Client: The target is subunit 5 of the actin-related protein 2/3 complex from Basidiomycota, or possibly one domain of it.

Its sequence is: MSEYAFRKIDIDALDEDVLLPSDLFDPDPRGPDGALADAKRKSTDVRNLVSKGDIAGALNSILTDPPYGDGVDEAKKLTTSALLLILNSTRAAEIPGILKGLGPDQQDHLMAYLYKGMAALGHGQDVSGSVLLTWHEKLTEVAGVGCIVRVMTDRRIL

The starting minibinder is: SIEEILDELLIILKSGTDPAELLIAVRRSLRRVLDELDRGAVVDEAERERIFIKLFASVAIFIVKARKSPGISPDEIEDVKDLAERIIEKLNSQ

The two are predicted to dock like this:
Amino acid sequence: MSEYAFRKIDIDALDEDVLLPSDLFDPDPRGPDGALADAKRKSTDVRNLVSKGDIAGALNSILTDPPYGDGVDEAKKLTTSALLLILNSTRAAEIPGILKGLGPDQQDHLMAYLYKGMAALGHGQDVSGSVLLTWHEKLTEVAGVGCIVRVMTDRRIL
Amino acid sequence: SIEEILDELLIILKSGTDPAELLIAVRRSLRRVLDELDRGAVVDEAERERIFIKLFASVAIFIVKARKSPGISPDEIEDVKDLAERIIEKLNSQ
Repeated sequence: MSEYAFRKIDIDALDEDVLLPSDLFDPDPRGPDGALADAKRKSTDVRNLVSKGDIAGALNSILTDPPYGDGVDEAKKLTTSALLLILNSTRAAEIPGILKGLGPDQQDHLMAYLYKGMAALGHGQDVSGSVLLTWHEKLTEVAGVGCIVRVMTDRRIL
Repeated sequence: SIEEILDELLIILKSGTDPAELLIAVRRSLRRVLDELDRGAVVDEAERERIFIKLFASVAIFIVKARKSPGISPDEIEDVKDLAERIIEKLNSQ
């Protein structure tokens, strides 16, 4: 009883005051075709930037206007694949500096991608649990625990 | 259940202020999760996803608090990460 009451109090505080309609999005204003075209362009840009060693530029590109919502599954697939390439291509020592260059919204998007990656482990993904845990650890240090809370309560799906 | 173990751990991690007590709690909880998996506990896909999220959050919250403490060594942090990786591997092998 008391454990459930504690959980309900936390959930109600998060759900009622934080999650009101201003956090919900209408359908992607780019439309399905626009979201796909954007994802294709970003995927190409990411591959080019990673090949030049510009990890910060690659992350800034892929974490800007990522494809949430229904009906954009191919765009989601392309952006997720590009994100995982960046994670695999980054030396651990460079991660903290790169993360500090991201805006708060981009940090939240990255956290959401890390949880998406963890859910897909064991399904043939091209990223290890160790890489995901390292990125998650470093992002939490930079962005704070509040980032995790926001992502865990965000109903949008990448 | 595995989810209940991690829910209890998250409560401890959110409210706890003593890093040494947090280290003990994290190690104990993650070992209990491994024990459940070794005894043949099987989880469905939705449970597996929730377990990964809770495990991931638990490790990150612990590491953030542990790195602010001079009493927790880097080796002790790596041991917690190793336990988490073992849990991931066992869940992925089901």

What is the site like?

Consultant: It is mostly helical. The target offers a largely nonpolar patch around Y115, M118, L132 and L133, bordered by a loop at L121 to H123 and a polar stretch that includes H136, E137, T140 and E141. The binder meets it with helices 3 and 4. All structures and outcomes here are computed, and none has been confirmed by experiment.

Client: Each trial edits the binder and is compared with the reference, meaning the best design so far. Does E85Q weaken the interaction?

Consultant: Yes, the predicted interaction weakens. E85, on binder helix 4, rests against target S130 and hydrogen-bonds to it. With glutamine, the binder cannot be placed reliably. The two side chains are similar in size, so the charged carboxylate may be the better partner for serine.

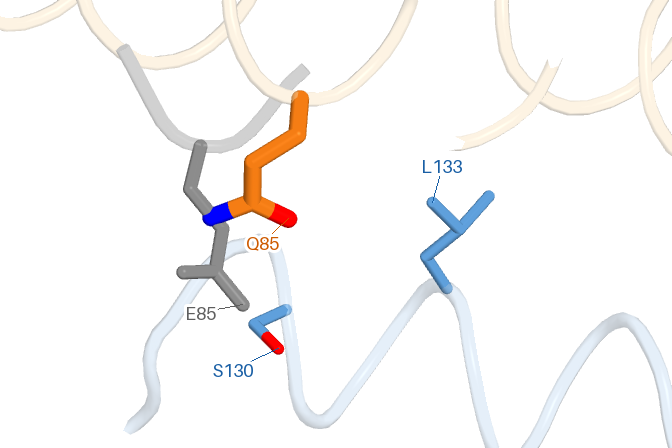
E85Q near target S130 and L133, with the old side chain gray, the new one orange and target residues blue. Each close-up shows one of several predicted models, with close polar atoms joined by dashes; some don't hold up in repeat predictions, and the text doesn't count them.

Client: Does V64G undermine what the reference does well?

Consultant: Yes, it is predicted to. V64, on binder helix 3, lies against target T140 and E141, and the glycine variant has no dependable binding arrangement. Glycine removes the contacting side chain and tends to loosen helices, either of which could matter.

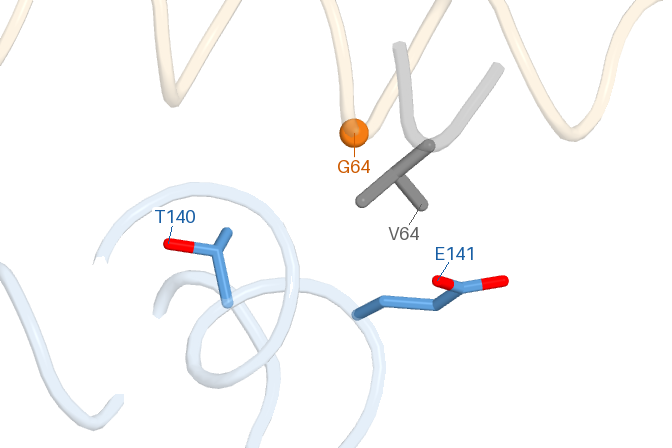
V64G beside target T140 and E141.

Client: Assume E85R is introduced. Is binding predicted to drop?

Consultant: Yes, it is. The model is uncertain, so no new contacts can be assigned. Arginine is longer, and it donates hydrogen bonds where glutamate accepts them, so it probably cannot reproduce the link to target S130.

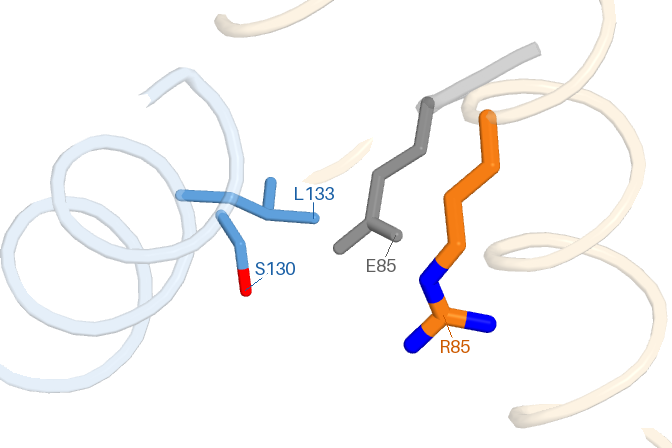
E85R near target S130 and L133.

Client: What consequence does I63K have for binding?

Consultant: Predicted binding becomes weaker. I63, on binder helix 3, leans against target E137. Lysine might seem a natural partner for that acid, but no trustworthy complex emerges. Binder R67 and K81 already form salt bridges with E137, so another positive charge may crowd them while sacrificing a nonpolar contact.

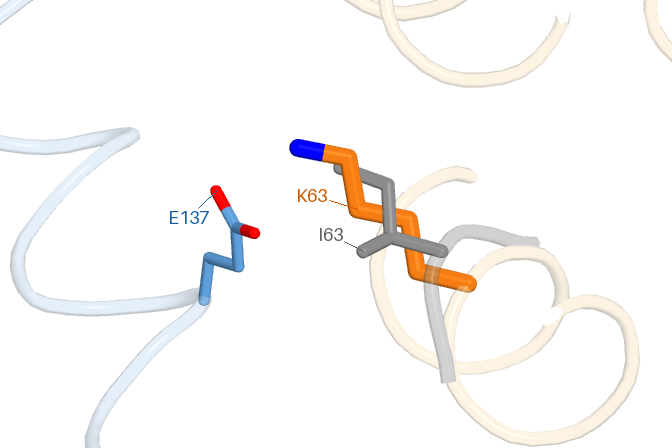
I63K beside target E137.

Client: Does E85D hurt or help?

Consultant: It hurts predicted binding, and the binder's placement is again uncertain. Aspartate keeps the charge but is one carbon shorter, perhaps too short for target S130. Together, the edits at this position suggest that both charge and reach matter.

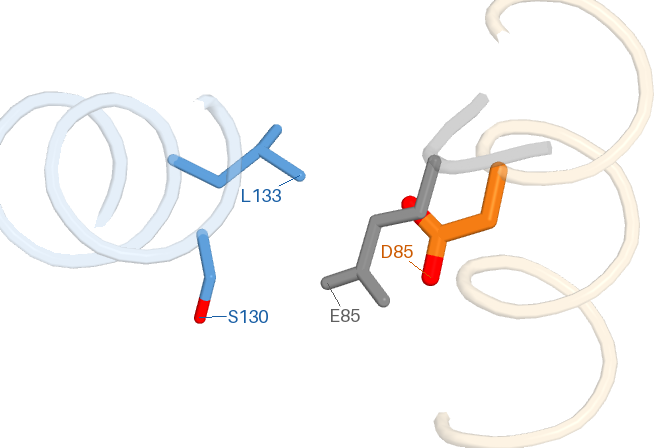
E85D near target S130 and L133.

Client: Does E45D render the binder less effective?

Consultant: Yes, less effective in the prediction. E45, on binder helix 3, only grazes target A119 and H123, and the aspartate variant yields no reliable complex. Such light contact does not explain the loss, though aspartate generally suits helices less well.

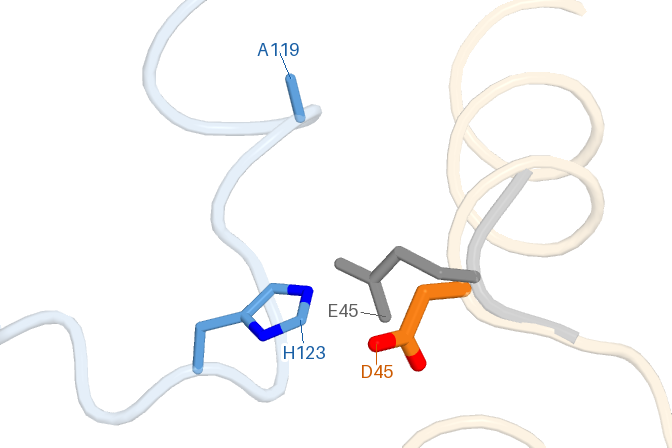
E45D near target A119 and H123.

Client: Does F56M weaken the interaction?

Consultant: Yes, it is predicted to weaken it. F56, on binder helix 3, nestles among target Y115, M118, L132, L133 and H136. With methionine, the docking is unresolved. A flexible chain, although nonpolar, probably fills this pocket less well than a broad, rigid ring.

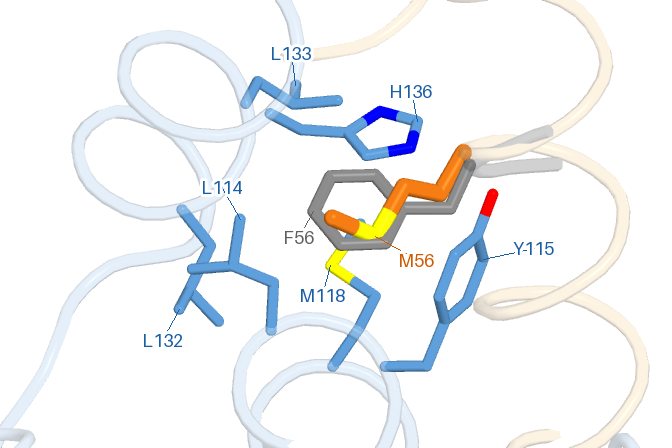
F56M among target L114, Y115, M118, L132, L133 and H136.

Client: Does N92A undermine what the reference does well?

Consultant: No, it builds on it, with a large predicted gain. N92, near the end of binder helix 4, touches target L121 and G122, whereas alanine touches only L121. A small nonpolar group plausibly suits the leucine better than an amide does, and alanine also favors helices. N92A enters the reference.

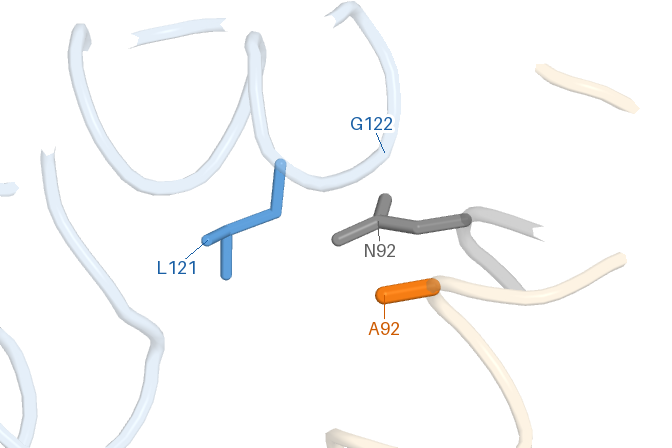
N92A beside target L121 and G122.

Client: Assume I53L is added. Is binding predicted to drop?

Consultant: Yes, sharply. Both isoleucine and leucine at this helix 3 position contact target Y115 and M152, but the binder shifts on the target, and its R67 comes to rest against target E141. The local contacts do not explain the loss, though the repositioning may contribute. The reference keeps I53.

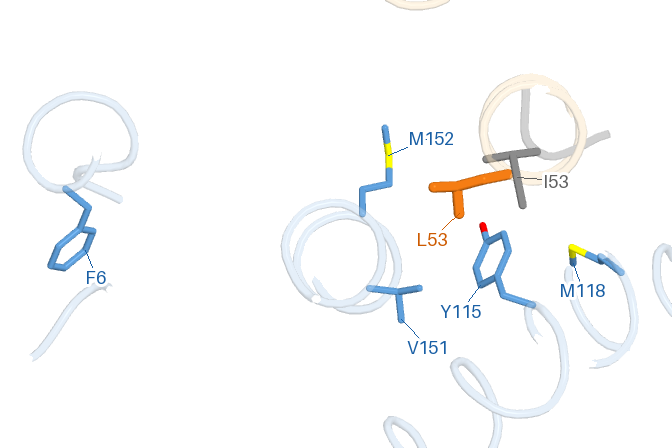
I53L among target F6, Y115, M118, V151 and M152.

Client: What consequence does E78R have?

Consultant: Predicted binding becomes stronger. Neither residue at this helix 4 position holds a steady contact with the target, so contacts give no explanation. The charge reversal might suit the acidic stretch around target E137 from a distance, or act within the binder. E78R joins N92A in the reference.

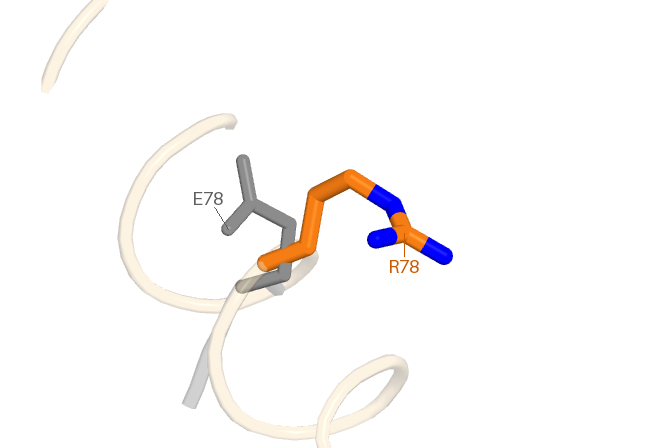
E78R, with no target residue close enough to be drawn.

Client: Does A60S hurt or help?

Consultant: It helps predicted binding greatly. A60, on binder helix 3, simply touches target T140. Serine keeps that contact, settles against target E137, and hydrogen-bonds to target H136 and the backbone of E137. Binder V64 also regains contact with T140. The hydroxyl seems to find polar partners while adding little bulk. A60S is carried forward too.

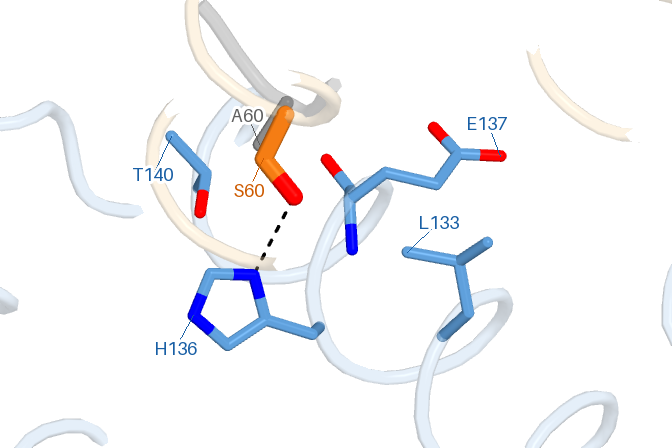
A60S among target L133, H136, E137 and T140.

Client: On this updated reference, does I53L render the binder less effective?

Consultant: No, it is predicted to be about equally effective. Leucine again keeps the contacts with target Y115 and M152. The earlier penalty therefore seems to depend on the rest of the binder, which now carries both E78R and A60S. With no clear gain, I53 stays.

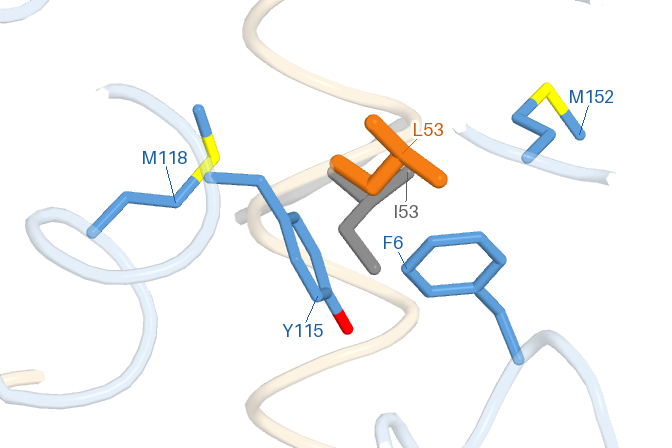
I53L among target F6, Y115, M118 and M152.

Client: Does F56Q weaken the interaction?

Consultant: Yes, the predicted interaction is far weaker. In the reference, F56 contacts target M118, L132, L133 and H136. Glutamine touches Y115, M118, L133 and H136, and hydrogen-bonds to the backbone of L132. The binder moves, however: its I88 meets target M118, while its V59 leaves target L133 and its S60 no longer rests against target E137. As with methionine, losing the ring is the likely cost, and the new hydrogen bond does not appear to repay it.

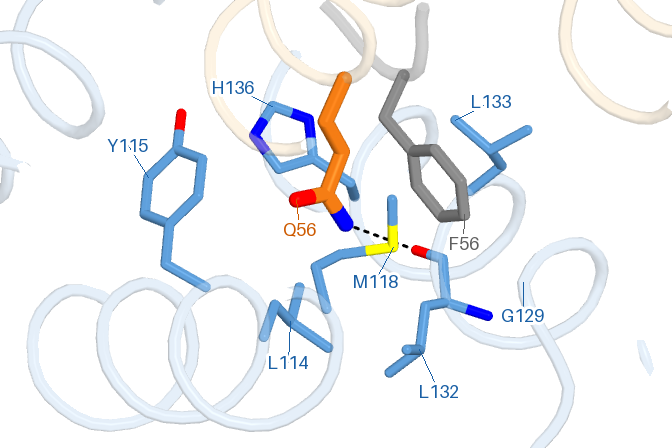
F56Q among target L114, Y115, M118, G129, L132, L133 and H136.

Client: Does V64D undermine what the reference does well?

Consultant: Yes, predicted binding suffers. Valine sits against target T140 and E141, while aspartate only brushes them and brings a negative charge toward an acidic surface. Taken with glycine, this suggests the position benefits from some nonpolar bulk.

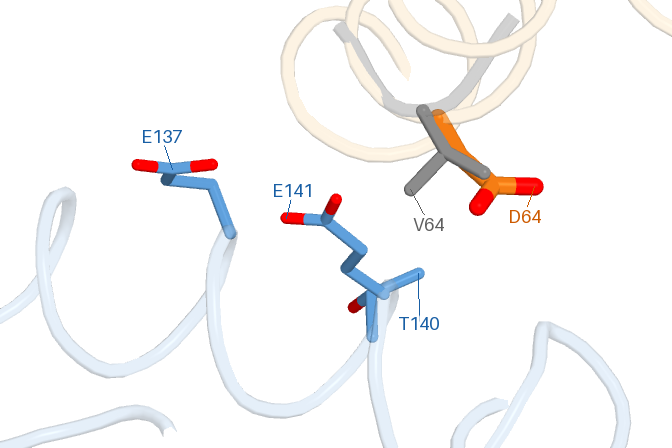
V64D near target E137, T140 and E141.

Client: Assume A57K is introduced. Is binding predicted to drop?

Consultant: Yes, it is. A57, on binder helix 3, makes only faint contact with target H136, whereas lysine reaches target I148. Fitting a long, charged side chain beside that nonpolar residue may cost more than the contact returns. A57 stays.

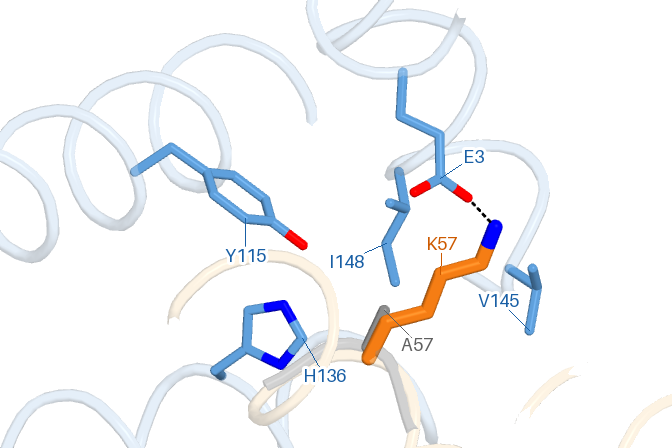
A57K among target E3, Y115, H136, V145 and I148.

Client: Which design is best overall?

Consultant: The one carrying N92A, E78R and A60S. It is predicted to bind far better than the start, and its interface is modelled with confidence.

Its sequence is: SIEEILDELLIILKSGTDPAELLIAVRRSLRRVLDELDRGAVVDEAERERIFIKLFASVSIFIVKARKSPGISPDEIRDVKDLAERIIEKLASQ

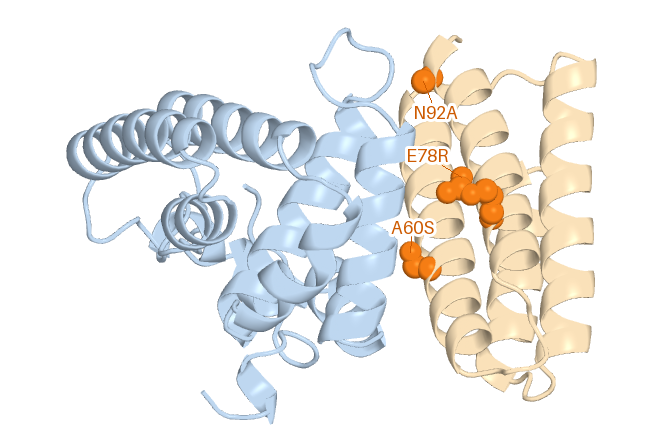
The final complex, with the target pale blue, the binder pale orange and side chains that differ from the start as orange spheres.

Client: What does this target want from a binder?

Consultant: The predictions favor a nonpolar center on binder helix 3: aromatic F56 in the pocket around target M118, L132, L133 and H136, flanked by F52, V59 and I53, which meets target Y115 and M152. Toward the polar stretch, they favor a small hydroxyl at binder position 60, with nonpolar I63 and V64 nearby and R67 and K81 pairing with the target's glutamates.

At the edges, they favor binder E85 for target S130, A92 against target L121, and R78 away from direct contact. Binder E45 and R48 hydrogen-bond to the target loop in the final model. They disfavor replacing the ring at binder position 56, shortening E45, changing the charge or reach of E85, putting lysine at 57 or 63, and putting glycine or aspartate at 64.